Mutations in a nanobody against cytidine deaminase

The target was cytidine deaminase: MDNIELLRLAEDARQHSYAPYSGFRVGAALLTKSGKVYTGCNIECASLGGTNCAERTAIFKAISEGDKDIYKIAIASDNSENNEQTYPCGICRQVIIEFGSDIKIITGYTKGEVFEHSIKDLLPNYFSGNDLK

The starting nanobody, numbered sequentially along its chain like the target, was: QVKLQQSGGGLVQPGGSLRLSCAASESITRIYLWGWYRQAPGNQRELVATIDTDGFTFYADSVKGRFTISRDNAKNTVYLQMNNLEPGDTAVYYCNLELLRGGYVGAAYWGQGTQVTVSS

In silico complex, binder last:
């Protein structure tokens, strides 16, 4: 499965997002080293502690099925169609790192540019507010 | 534009304590995640601790039980209390503020960094 196909699965998963508080929809598709795929979407709660990002949803599904060998995670958000990057928060980055610092993160838009990062590259060295306008 | 101004830090002997502060230039009305990160020479920047809007905290294993993150919302300030400091805690410490949208970073800001040196 190539990066574009994985990203398309993340884009499809985004449609299931439960985001009544922010309106910001995100989907994720996780590829295991054995070739199995798990999808997720962000699920908001009024309490921030209950809010779960799309990639954590996909990770929790894979782990609960006994699949711990994660290869890639594609993340697709409402911002992706405007060529705007999607950045997991610090907690979500640490959850990904728990399962491997070498996991590849696929972002972008299947009808545009597709990017590949390592999770260590997603620590923002600089964000002014301008990066997310 | 939010700006983050750090204070605190310095030189301390092993077993000593320091308190770092980081103040935002304006009130934070959005859902947020405060973080403290550190970077030793030749290493990548690593997460030390976070505290979110609800007060939920996370700590790296290397600092659990020794470091405490807290905030004062009236002062738009996050703190890191560092106790029982070890030479391995020597690093530049950076505060970070992420303004969140659906669990994702809508905006991110970094403080200028402050040196902490623990020497025997």

The structures and binding effects described here are presumably sensible estimates, but all were computed and none was measured.

The R101V/Y104L mutant, altered in CDR3, was predicted to bind far more weakly than the starting design. The binder's Arg101 had rested against the target's Phe24. Tyr104 had sat among the target's Phe24, Val26, Cys53, Glu55, Thr86, Tyr87 and Pro88, hydrogen bonding to Glu55 and the backbone of Ala54. Leucine has neither the ring nor the hydroxyl for such a pocket, a likely cause, although the shortening of Arg101 may have contributed. No reliable pose emerged, and the starting sequence remained the working design.

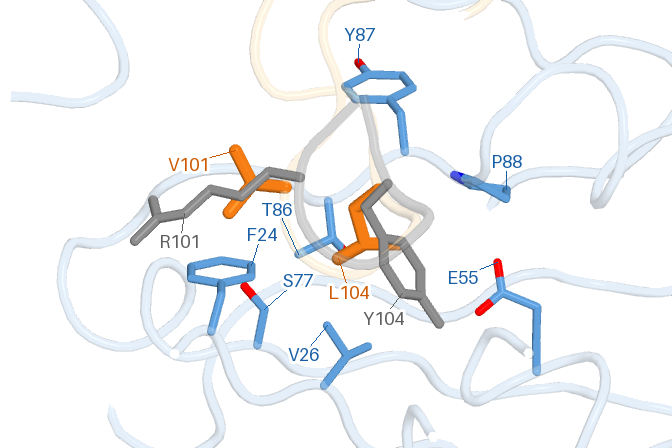
R101V/Y104L near the target's Phe24, Val26, Glu55 and Tyr87, with old side chains in gray, new ones in orange and target residues in blue. Only one of the repeated predictions is pictured each time, with dashes for its possible hydrogen bonds; the text counts only contacts that most of the models share.

T53W/E98R was predicted to destabilize the complex severely. The binder's Thr53, in CDR2, had only grazed the target's Leu48, whereas its Glu98, in CDR3, had formed a salt bridge with the target's Arg93 and a hydrogen bond to the backbone of Gly90. Reversing that charge probably turned attraction into repulsion, and the tryptophan may have added crowding. The mutant could not be placed with confidence.

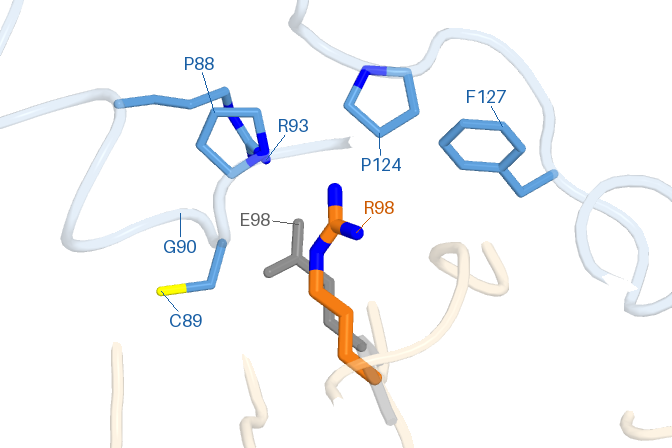
E98R, laid onto the working design's pose, near the target's Gly90 and Arg93.

With D54W/Y104F, the modelled interaction got much weaker. The binder's Asp54, in CDR2, had hydrogen bonded to the target's Ser47 and the backbone of Leu48 and Gly49, a polar role poorly suited to tryptophan. Phe104 preserved the ring but lacked the hydroxyl that presumably engaged the target's Glu55. Either loss could explain the lack of a dependable pose, so this mutant did not establish that the hydroxyl was essential.

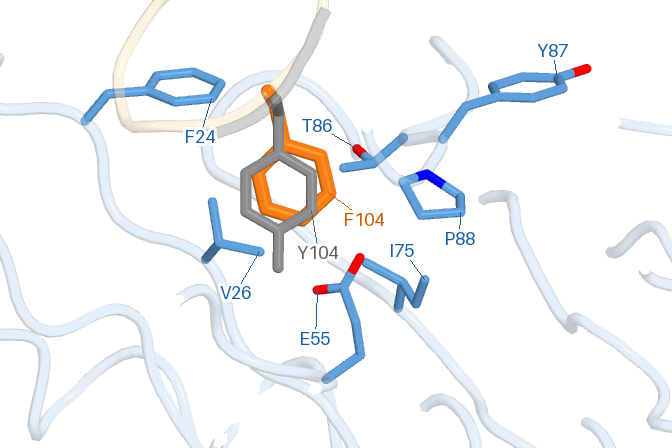
Y104F among the target's Phe24, Val26, Glu55 and Tyr87.

G102A/Y104L was a far poorer predicted binder. The backbone of the binder's Gly102 had hydrogen bonded to the target's Asn42, and alanine may have restricted the shape of CDR3 there. However, Y104L had now appeared in two mutants without a credible pose, making loss of the tyrosine the simpler explanation.

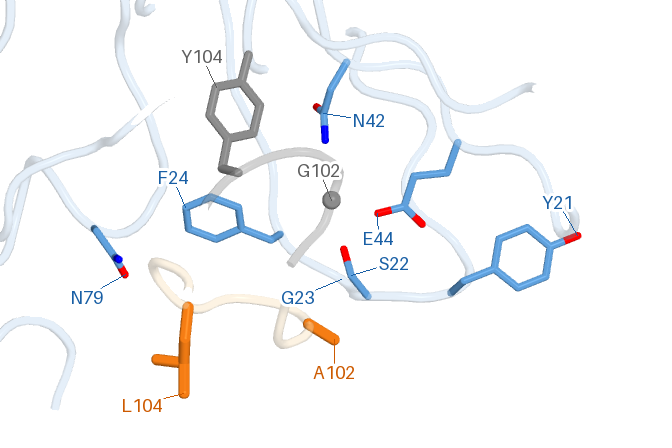
G102A/Y104L, laid onto the working design's pose, near the target's Phe24, Asn42 and Glu44.

For V105P/A108S, also in CDR3, predicted affinity was much lower. The binder's Val105 had leaned on the target's Tyr87, their backbones joined by a hydrogen bond, and Ala108 had lain against the target's Pro124 and Phe127. Proline has no backbone NH and constrains the loop, while serine brings polarity to a nonpolar patch. Both were plausible faults, and the binding geometry was left uncertain.

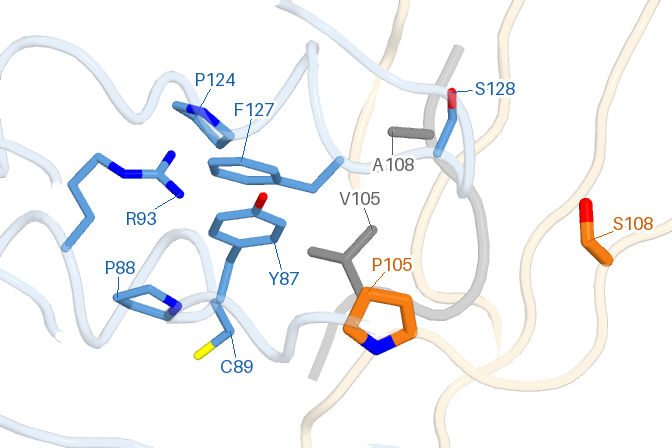
V105P/A108S near the target's Tyr87, Pro124 and Phe127.

G103M/G106E, again in CDR3, was predicted to strengthen binding and became the working design. The binder's Gly103 had only brushed the target's Thr51, Cys89 and Cys92. Met103 packed against these and against Leu48, Cys53 and Ile91, and it formed a backbone-to-backbone hydrogen bond with Cys89. Gly106 had skimmed the target's Leu132, and Glu106 found no lasting partner. Elsewhere, Arg101 gained a hydrogen bond to the backbone of the target's Ser22, while Tyr104 lost its packing on Tyr87. Better anchoring at position 103 seemed the likelier source of the gain, though neither mutation was tested alone.

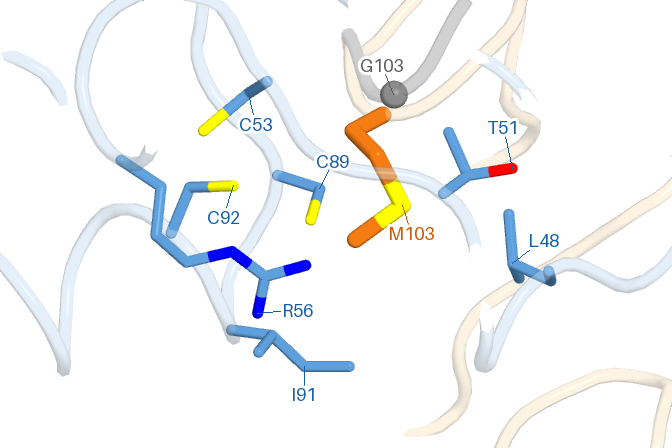
G103M among the target's Leu48, Thr51, Cys53, Cys89, Ile91 and Cys92.

L100S/Y104E was predicted to weaken binding sharply relative to the new working design. The binder's Leu100, in CDR3, had covered the target's Cys89, which a small, polar serine would do poorly. Glutamate at 104 removed the ring and would have put a negative charge near the target's Glu55. No trustworthy pose was found, consistent with the other mutants lacking Tyr104.

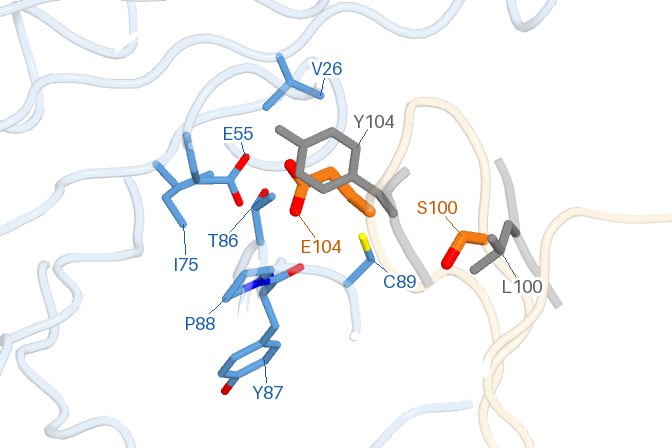
L100S/Y104E near the target's Val26, Glu55, Pro88 and Cys89.

The modelled interaction also became far weaker with L33W/F56R. The binder's Leu33, in CDR1, had fitted against the target's Gly90 and Ile91, where tryptophan may have been too large. Phe56, in CDR2, had made no persistent contact, so the old contacts offered no account of the arginine's effect, and there was no firm new pose to consult.

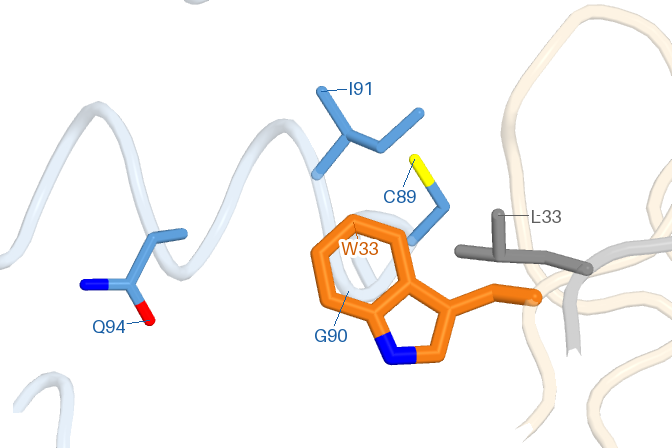
L33W beside the target's Gly90, Ile91 and Gln94.

F56N/M103T left predicted affinity about the same and was not adopted. Asn56 came only into glancing contact with the target's Gly49. Thr103 gave up most of the methionine's packing, retaining the target's Thr51, but kept the backbone hydrogen bond with Cys89. This suggested that the backbone pairing mattered more than side-chain bulk at 103, unless Asn56 masked a loss.

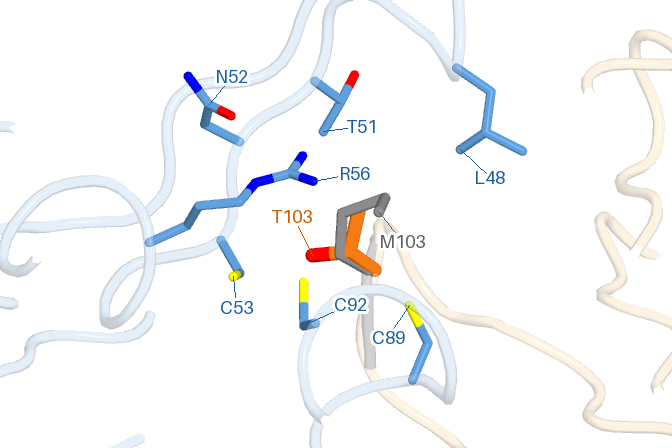
M103T near the target's Thr51, Cys53, Cys89 and Cys92.

F58G/E98V was predicted to destabilize the complex greatly. Glycine removed the CDR2 ring that had lain on the target's Gln94, and valine could not reproduce the binder's salt bridge to Arg93 or its side-chain hydrogen bonding near Gly90. As with E98R, no convincing pose remained. This pointed to a need for the acid, although both mutants carried a second change.

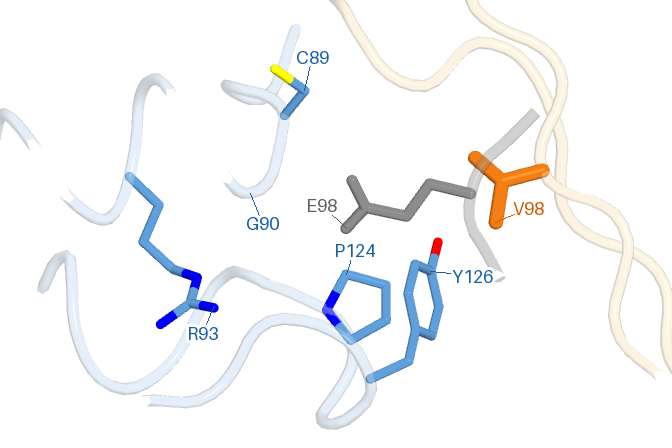
E98V near the target's Gly90, Arg93 and Pro124.

F56M/V105H proved a much poorer predicted binder, with no well-defined pose. Phe56 had no stable target contact to lose, whereas the binder's Val105 had nestled against the target's Tyr87 and Cys89. Histidine, unlike proline, could in principle keep the backbone hydrogen bond with Tyr87. Taken together, the two substitutions suggested that the site also depended on valine's compact, nonpolar shape.

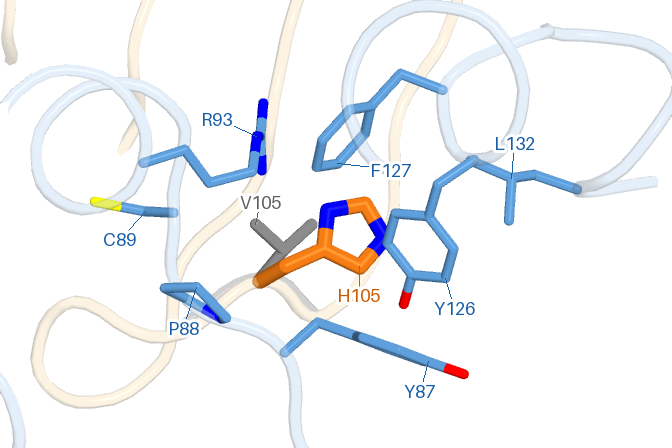
V105H near the target's Tyr87, Cys89 and Phe127.

W34M/D52M was predicted to stabilize the complex, and both mutations joined the working design. Position 34, in CDR1, had no steady contact with the target as either residue. In CDR2, Met52 packed on the target's Leu48 as Asp52 had, plausibly giving it a more suitable, uncharged neighbor. The binder's Asp54 traded its hydrogen bond to the Leu48 backbone for packing on that residue, Phe56 reached the target's Ile91, and Met103 lost touch with Leu48. An indirect contribution from Met34 could not be excluded.

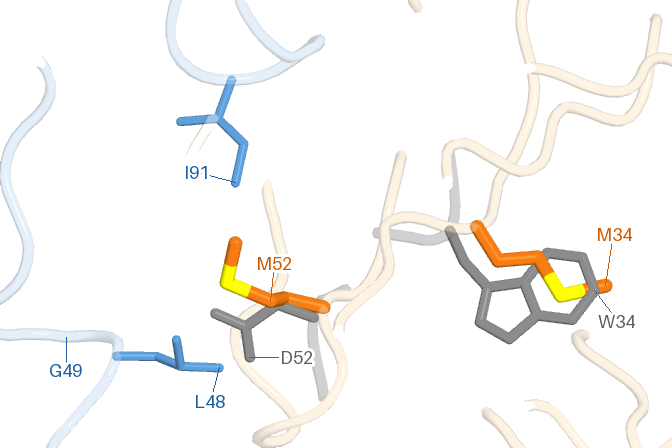
W34M/D52M near the target's Leu48, Gly49 and Ile91.

With I31D/F58Y, predicted binding was essentially unchanged, and the working design stayed as it was. Asp31, in CDR1, lay against the target's Leu48 as isoleucine had, and Tyr58 added the target's Ile91 to the existing Gln94 contact. The binder's Thr50 also reached Ile91, and Asp54 exchanged its packing on Leu48 for hydrogen bonds to Ser47 and the Gly49 backbone. The framework's Tyr37 and Arg45, however, came away from the target's Leu123, so gains and losses may have cancelled.

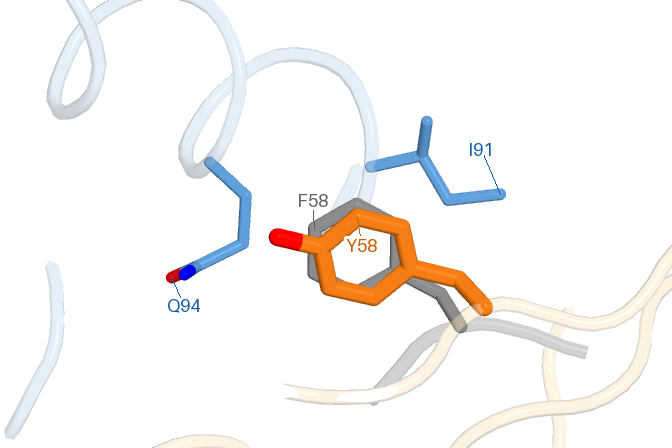
F58Y beside the target's Ile91 and Gln94.

I31D/F58M was a better predicted binder and was carried forward. Asp31 again met the target's Leu48, and Met58 contacted both Ile91 and Gln94. The binder's Met103 regained packing on Leu48 and Ile91, and Asp54 hydrogen bonded to the Gly49 backbone instead of packing on Leu48, while Leu100 left Cys89. Since this mutant differed from the previous one only at 58, methionine was favored over tyrosine in this background. Both touched the same target residues, so the reason was unclear, though a flexible chain may have let its neighbors settle better. The value of Asp31 itself remained unknown.

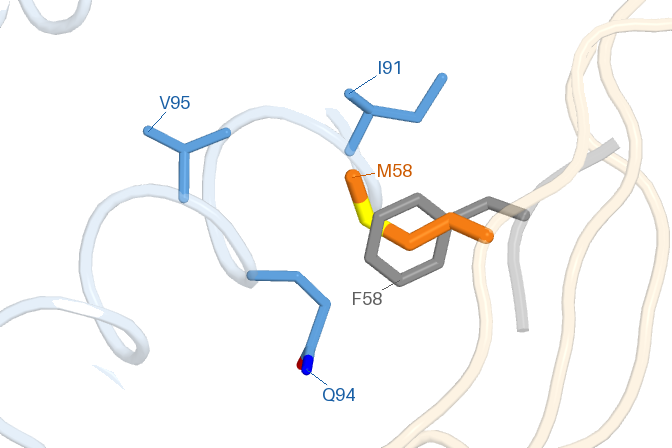
F58M beside the target's Ile91, Gln94 and Val95.

R101K/M103G lowered predicted affinity substantially and was set aside. Lys101 still lay on the target's Phe24 but lacked the arginine's hydrogen bond to the Ser22 backbone. Gly103 merely grazed the target's Cys89, losing the backbone pairing as well as the packing on Leu48, Thr51, Ile91 and Cys92. Given that threonine had been tolerated, a side chain at 103 may have helped hold the backbone in register, though the lysine could share the blame.

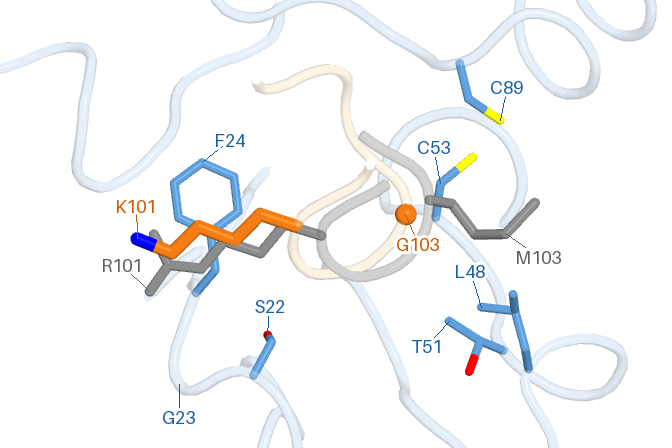
R101K/M103G near the target's Ser22, Phe24, Thr51 and Cys89.

The best design overall carried I31D/W34M/D52M/F58M/G103M/G106E. It had a confidently modelled interface and was a far better predicted binder than the start: QVKLQQSGGGLVQPGGSLRLSCAASESITRDYLMGWYRQAPGNQRELVATIMTDGFTMYADSVKGRFTISRDNAKNTVYLQMNNLEPGDTAVYYCNLELLRGMYVEAAYWGQGTQVTVSS

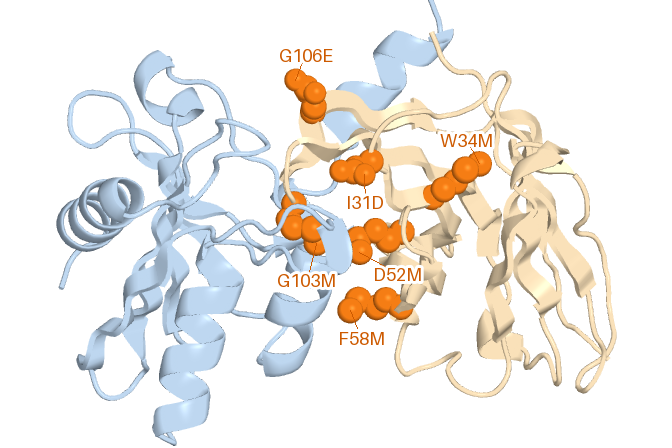
The final complex, with the target in pale blue, the binder in pale orange and the side chains that differ from the start as orange spheres.

For this target, the predictions favored an interface anchored by CDR3, although paired mutations made each assignment an inference. The binder appeared to need tyrosine at 104 for the pocket around the target's Glu55, an acid at 98 facing Arg93, and a compact valine at 105 against Tyr87. Methionine or threonine at 103 supported backbone pairing with the target's Cys89, alongside the binder's Arg101 and Gly102.

Around that core, the predictions favored moderately sized nonpolar side chains: Leu33, Met52 and Met58 over the target's Leu48, Ile91 and Gln94, with Asp54 supplying a hydrogen bond. The framework's Tyr37, Arg45 and Trp110 covered the target's Leu123 but were never varied, nor was Asp61, which lay near the like-charged Glu98 of the target. The changes to avoid, on these predictions, were replacing Tyr104 or the binder's Glu98, putting proline or histidine at 105, returning 103 to glycine and, less certainly, introducing tryptophan at 33, 53 or 54.